# A nanobody against a glutaredoxin domain-containing protein from Xanthomonadales

Target sequence, possibly a single domain of the protein: MTGIVLLAALVWNAKREIDRADPRRQTGDSGIVMLGASWCGYCKRLKAALEQARVPYTELDVEDGGAGHDAFVALGGRGVPVTVIGQDVVYGYNTTRLGQLLAERGHAVQLQ

Starting nanobody (VHH) sequence: EVQLLESGGGEVQPGGSLRLSCAASGFTVSDHPMSWYRQAPGKQREWVSTISSNGNTNYAESVKGRFTISRDNAKNTLYLQMSSLRAEDTAVYYCARWKDVVRGTPIFYGLDVWGQGTLVTVKP

Folding the sequences together gives this model.
Amino acid sequence: MTGIVLLAALVWNAKREIDRADPRRQTGDSGIVMLGASWCGYCKRLKAALEQARVPYTELDVEDGGAGHDAFVALGGRGVPVTVIGQDVVYGYNTTRLGQLLAERGHAVQLQ
Amino acid sequence: EVQLLESGGGEVQPGGSLRLSCAASGFTVSDHPMSWYRQAPGKQREWVSTISSNGNTNYAESVKGRFTISRDNAKNTLYLQMSSLRAEDTAVYYCARWKDVVRGTPIFYGLDVWGQGTLVTVKP
Repeated sequence: MTGIVLLAALVWNAKREIDRADPRRQTGDSGIVMLGASWCGYCKRLKAALEQARVPYTELDVEDGGAGHDAFVALGGRGVPVTVIGQDVVYGYNTTRLGQLLAERGHAVQLQ
Repeated sequence: EVQLLESGGGEVQPGGSLRLSCAASGFTVSDHPMSWYRQAPGKQREWVSTISSNGNTNYAESVKGRFTISRDNAKNTLYLQMSSLRAEDTAVYYCARWKDVVRGTPIFYGLDVWGQGTLVTVKP
């Protein structure tokens, strides 16, 4: 009897912590968060393109223990880069999808 | 064929040391970012440490100052030197390779090869 209630509470608390780490709680309709790693060449290319176009964004390092790692897990933990644009999540250096979502928010970004 | 084989796990007293090895075949370890992960009973797999292709190292906060990742390119082997071991370090330790994954448009680094794991038990 009480084991079912205790198990449900543990699941609910774990889900709450994962949900709190999801960057989409902070991005609204247009905020941008990029998850990357210091050694990631595709991440560096994406950062350079965003900075050249003066796109405001937040960078989180998935190996920087705490917020970056927790956000990485919340978004599936499959690889880097991962880019949150508003409520959309783009996995990998997907230039077509990144270009589309960025353009919808007024950013003309050259992605090569 | 690409393979990773961990060894060096065992039982140790608190405060003790172990060195884990990860022998690689089918690729050159220095061409890839390489990581150690661990999974304790009943928990999700968690990141421990990474050494990048150029030799830079990073560590989870819980192991900084106690664990050292390294590699021996002549032996094509990744290492994790563990010291000041604690009960919470008890886990199966895995080595893994990061590789760029090109599948049409979405390009990213992913963890594509995992070893089978080696058990580290730190006695209470």

The site centred on the target's Trp39, Cys40 and Tyr42, together with loops carrying Glu63, Gly79–Val80 and Gly92–Asn94. The binder met it with its complementarity-determining regions (CDRs) and framework Trp47. Residues are numbered sequentially along each chain, without an antibody scheme.

Every structure was predicted, and every effect on binding was a computational judgement of the interface rather than a measurement. Each step made one replacement in the incumbent, the best design so far, and was compared with it.

## CDR3 beside the target's Gly92 and Tyr93

The first step, p.Phe108Ile, replaced a binder ring that lay against target Gly79 and Gly92. The variant showed reduced predicted binding. It could not be placed reliably on the target. Glycines leave the backbone exposed, and a flat ring may have covered that surface better than a branched chain.

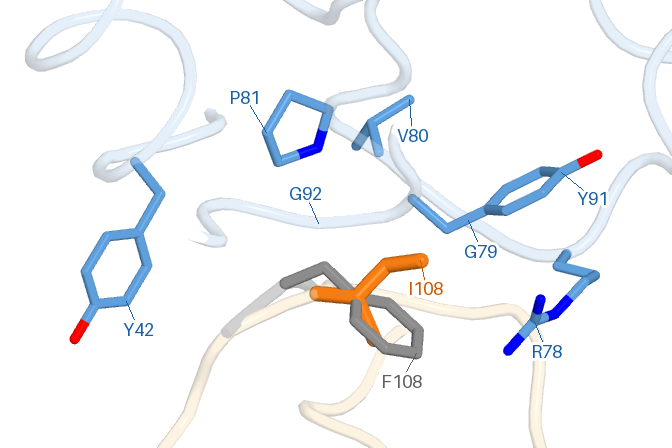
The p.Phe108Ile replacement near target Gly79 and Gly92, with the old side chain gray, the new one orange and target residues blue. In every panel, a dashed line is a polar contact in that particular model; only those that persist from model to model count as bonds in the text.

With p.Phe108Thr, the same ring gave way to a small polar group. Modelled binding deteriorated. The pose was again uncertain; threonine, like isoleucine, presumably lacked the broad face needed to cover the glycines.

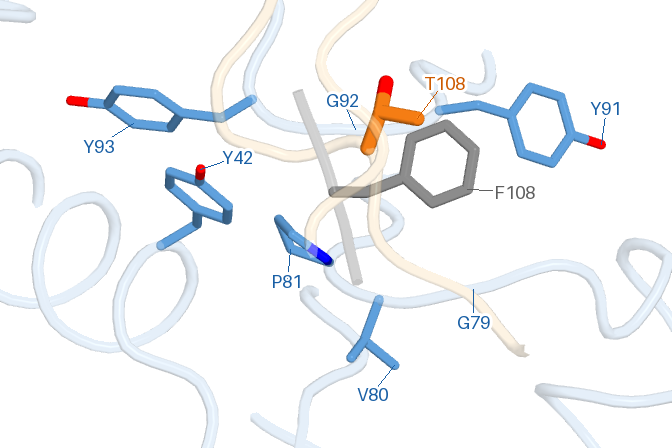
The p.Phe108Thr variant laid onto the incumbent's pose, near target Gly79 and Gly92.

Next, p.Ile107Tyr changed a binder residue that touched target Tyr42 and shared a backbone hydrogen bond with Tyr93. In its presence, predicted binding appeared enhanced, and the variant became the incumbent. Tyr107 kept these interactions, while binder Trp98 gained contact with target Phe72 and Gly79, and framework Gln44 with target Ile18. An aromatic partner may have suited Tyr42 and helped the binder settle more closely.

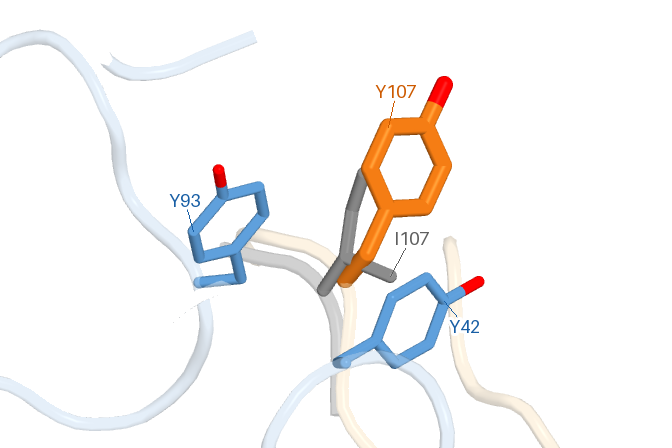
The p.Ile107Tyr replacement beside target Tyr42 and Tyr93.

## CDR2 and CDR1 at Glu63 and Trp39

The p.Thr50Asn replacement altered a CDR2 residue that rested on target Glu63 and hydrogen-bonded to it. The variant showed greatly reduced binding in the prediction. No dependable pose emerged. Asparagine can also donate hydrogen bonds, so the fault probably lay in its different reach and shape.

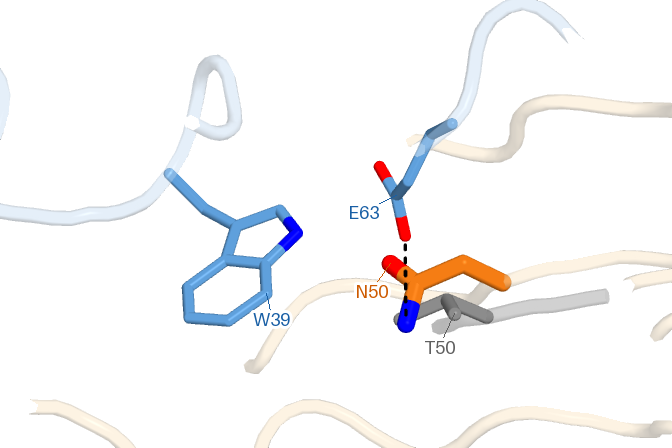
The p.Thr50Asn replacement near target Trp39 and Glu63.

In CDR1, p.Pro33Phe replaced a proline lying against target Trp39. Computed binding deteriorated sharply. The binder's position was left unresolved. Proline's compact ring often sits well on tryptophan, and phenylalanine may have crowded that contact or loosened the loop.

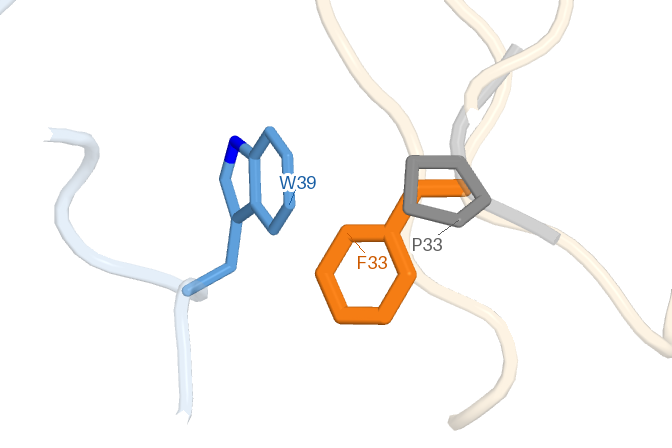
The p.Pro33Phe replacement beside target Trp39.

## CDR3 along Phe72, Arg78 and Gly79

Binder Leu111, the site of p.Leu111Tyr, touched Phe72 on a target helix and formed a backbone hydrogen bond with Arg78. With tyrosine there, modelled binding appeared greatly diminished. The new contacts could not be established, but the longer, rigid side chain plausibly did not fit the space leucine had occupied.

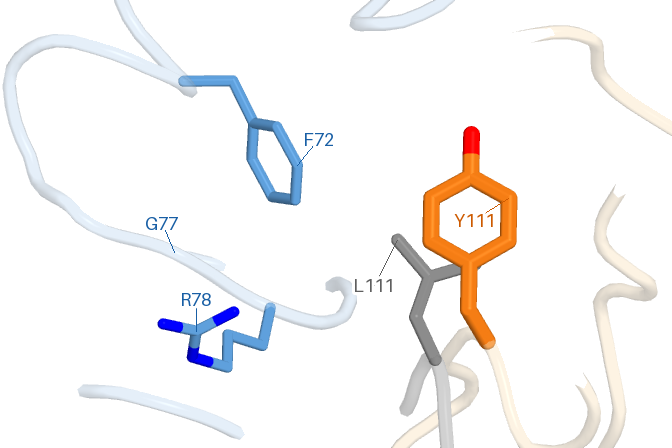
The p.Leu111Tyr replacement near target Phe72, Gly77 and Arg78.

The p.Phe108Arg step returned to the binder ring over target Gly79 and Gly92. This variant showed much weaker predicted binding. It too lacked a trustworthy pose. Taken with isoleucine and threonine, the flexible, charged arginine suggested that this position preferred a flat, nonpolar side chain.

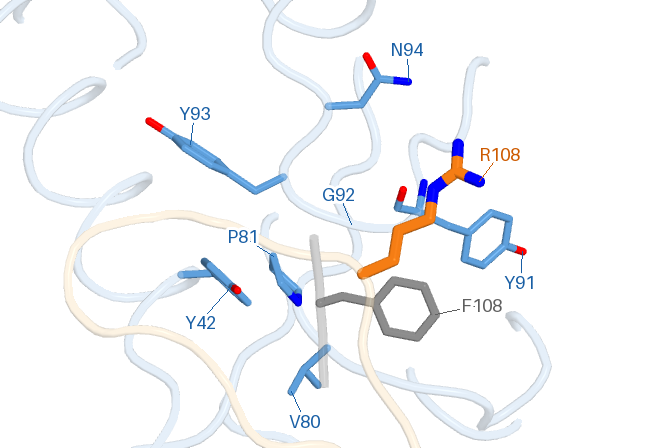
The p.Phe108Arg variant laid onto the incumbent's pose, near target Val80, Tyr91 and Gly92.

## The CDR2 edge near Glu63

The p.Asn58Arg replacement lengthened a binder side chain that only grazed target Glu63. Predicted binding improved, and Arg58 joined Tyr107 in the incumbent. The arginine lay against Glu63 and formed salt bridges with target Asp61, Glu63 and Asp64. Its reach and positive charge probably engaged an acidic patch that asparagine had left largely unused.

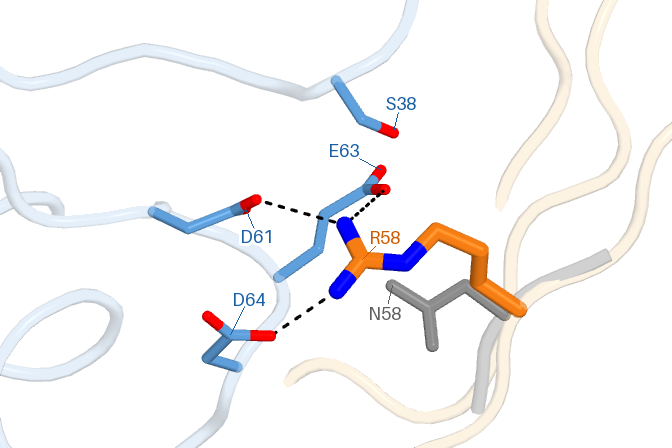
The p.Asn58Arg replacement near target Asp61, Glu63 and Asp64.

## CDR3 around Tyr42

Binder Asp100 touched target Tyr42 and hydrogen-bonded to it; p.Asp100Thr removed its carboxylate. In the presence of threonine, computed binding appeared diminished. Thr100 scarcely reached Tyr42, and binder Pro106 lost contact with target Gly92. The missing hydrogen bond and a shift in the loop may both have contributed.

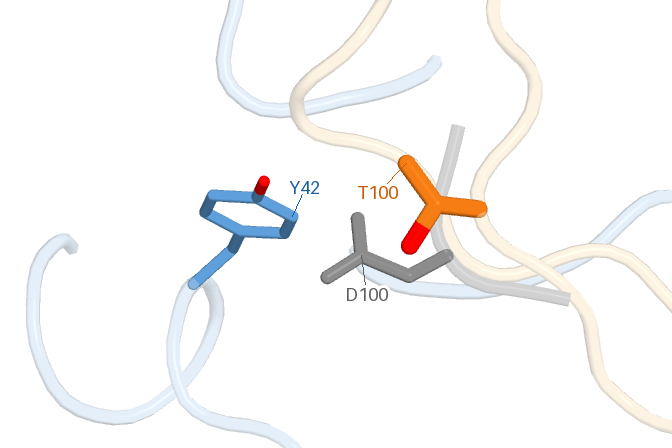
The p.Asp100Thr replacement beside target Tyr42.

With p.Asp100Tyr, the same partner of target Tyr42 became aromatic. The variant showed greatly reduced modelled binding. Tyr100 still touched and hydrogen-bonded to Tyr42, but binder Tyr109 no longer lay against that ring. A hydrogen bond alone thus seemed insufficient: aspartate apparently supplied one while preserving the surrounding CDR3 contacts.

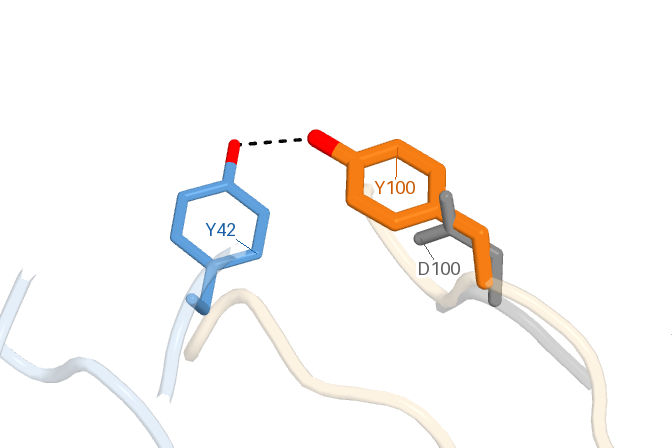
The p.Asp100Tyr replacement beside target Tyr42.

The p.Tyr109Ser step shortened a binder residue that spanned target Trp39, Cys40 and Tyr42 and made a backbone hydrogen bond with Val80. Predicted binding deteriorated severely. The complex had no well-defined arrangement. Serine retained a hydroxyl, but probably left empty the space the ring had filled.

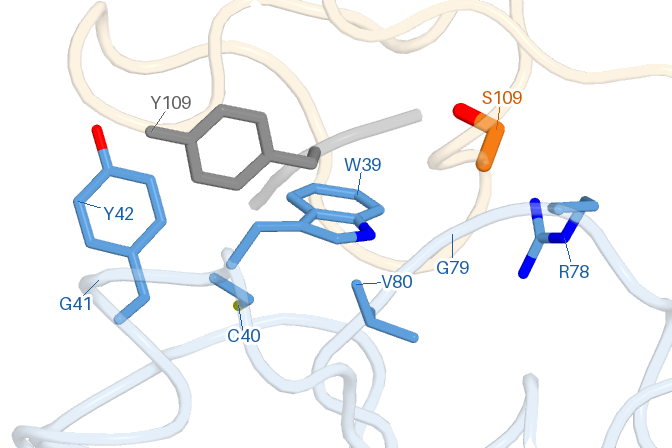
The p.Tyr109Ser variant laid onto the incumbent's pose, near target Trp39, Cys40, Tyr42 and Val80.

## The base of CDR3 at Phe72

The p.Leu111Trp replacement enlarged the binder leucine beside target Phe72 and Arg78. With tryptophan present, expected binding appeared far weaker. No reliable pose was obtained. As with tyrosine, the likely difficulty was too much aromatic bulk for the available room.

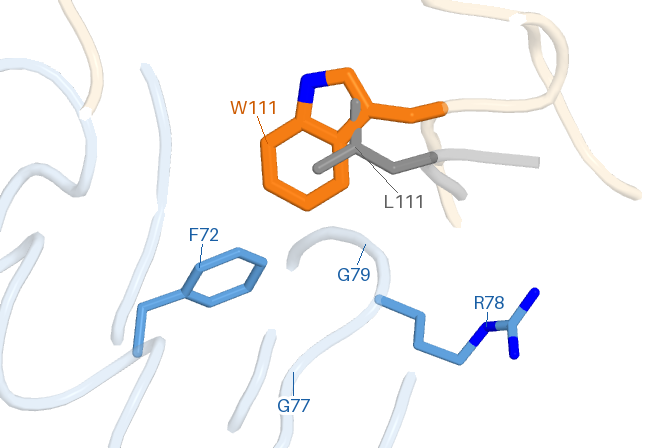
The p.Leu111Trp replacement near target Phe72, Arg78 and Gly79.

Next, p.Trp98Phe trimmed a binder side chain in contact with target Trp39, Phe72, Gly79 and Val80. The variant showed a large fall in predicted binding. Its placement was uncertain, but the smaller ring may have been unable to bridge these separate target segments.

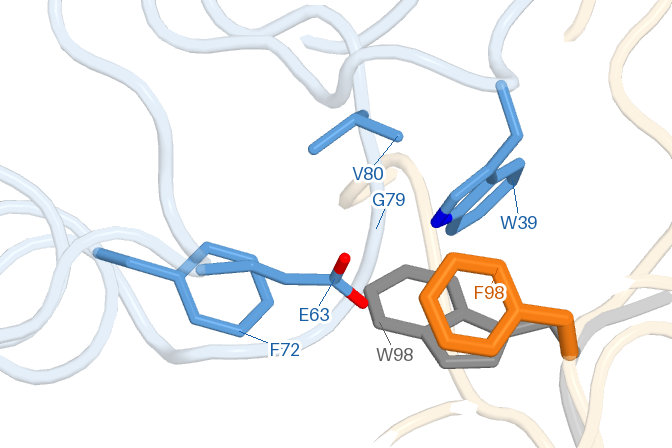
The p.Trp98Phe variant laid onto the incumbent's pose, near target Trp39, Phe72, Gly79 and Val80.

## The acidic patch and the Cys40 surface

The p.Arg58His step exchanged the binder arginine paired with target Asp61, Glu63 and Asp64. Modelled binding deteriorated. His58 merely brushed target Ser38, the salt bridges were gone, and binder Trp98 lost contact with target Phe72. Histidine is shorter and mostly neutral, which supported the inference that reach and charge mattered here.

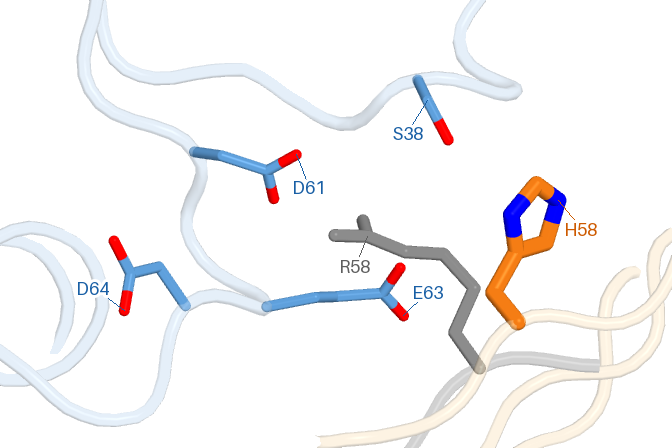
The p.Arg58His replacement near target Ser38, Asp61, Glu63 and Asp64.

With p.Tyr109Arg, a charged chain replaced the binder ring on target Trp39, Cys40 and Tyr42. Computed binding appeared greatly diminished. The binder could not be positioned with confidence. Like serine, arginine presumably could not reproduce the ring's fit against this largely nonpolar surface.

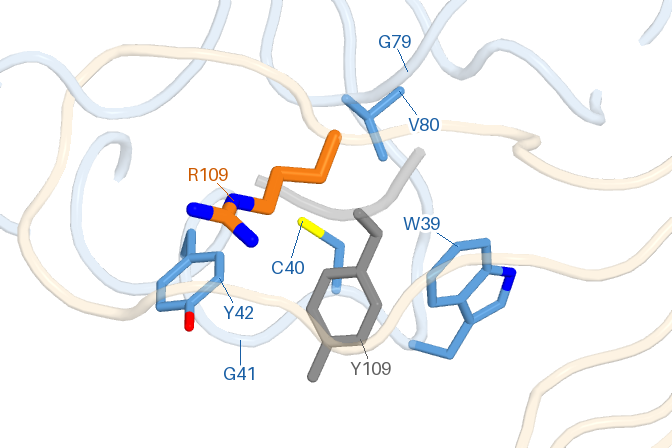
The p.Tyr109Arg variant laid onto the incumbent's pose, near target Trp39, Cys40 and Tyr42.

## CDR3 beside Asn94

The p.Pro106Ile replacement removed a binder proline that touched target Tyr91, Gly92 and Asn94. The variant showed greatly improved predicted binding and became the incumbent. Ile106 retained only the Asn94 contact, while binder Arg58 gained a hydrogen bond to the backbone of target Glu63. These contacts did not readily explain so large a gain. Relief of proline's backbone constraint may have let CDR3 settle better.

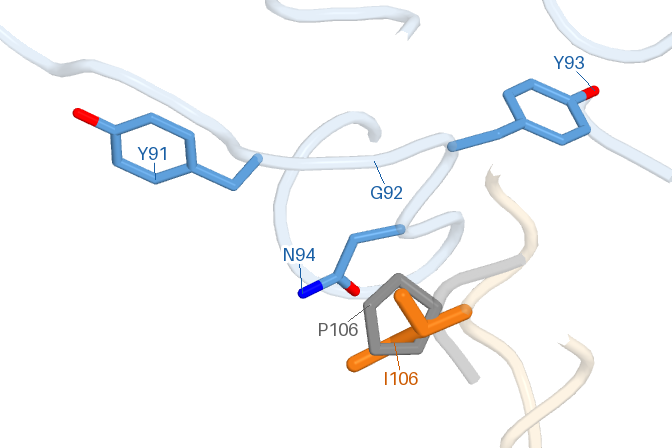
The p.Pro106Ile replacement near target Tyr91, Gly92 and Asn94.

## The interface as a whole

The best design carried p.Asn58Arg, p.Pro106Ile and p.Ile107Tyr. Its interface was modelled with confidence, and its predicted binding was far better than that of the starting nanobody.

Final sequence: EVQLLESGGGEVQPGGSLRLSCAASGFTVSDHPMSWYRQAPGKQREWVSTISSNGNTRYAESVKGRFTISRDNAKNTLYLQMSSLRAEDTAVYYCARWKDVVRGTIYFYGLDVWGQGTLVTVKP

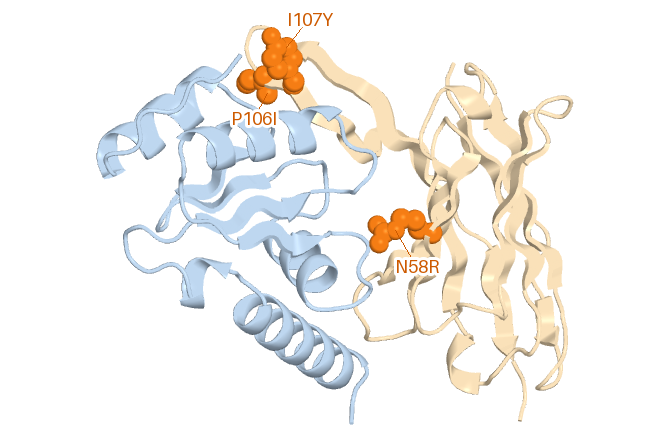
The final complex, with the target pale blue, the binder pale orange and side chains that differ from the start as orange spheres.

The predictions favored a binder with an aromatic CDR3: Trp98 bridging target Trp39 and Phe72, Tyr109 covering Trp39, Cys40 and Tyr42, and Tyr107 against Tyr42 and Tyr93. Backbone hydrogen bonds tied binder positions 105, 107, 109 and 111 to target Thr95, Tyr93, Val80 and Arg78, respectively. Isoleucine was preferred to proline at 106. Phenylalanine outranked every alternative tried at 108, although it was not among the final design's main contacts.

Around this core, they favored a long, positive side chain at binder position 58 for target Asp61 and Glu63, compact hydrogen-bonding residues at Thr50 and Asp100, and Pro33 against target Trp39. They disfavored aromatic bulk at binder positions 33, 100 and 111, asparagine at 50, histidine at 58, threonine at 100, and shrinking or removing the rings at 98, 108 and 109.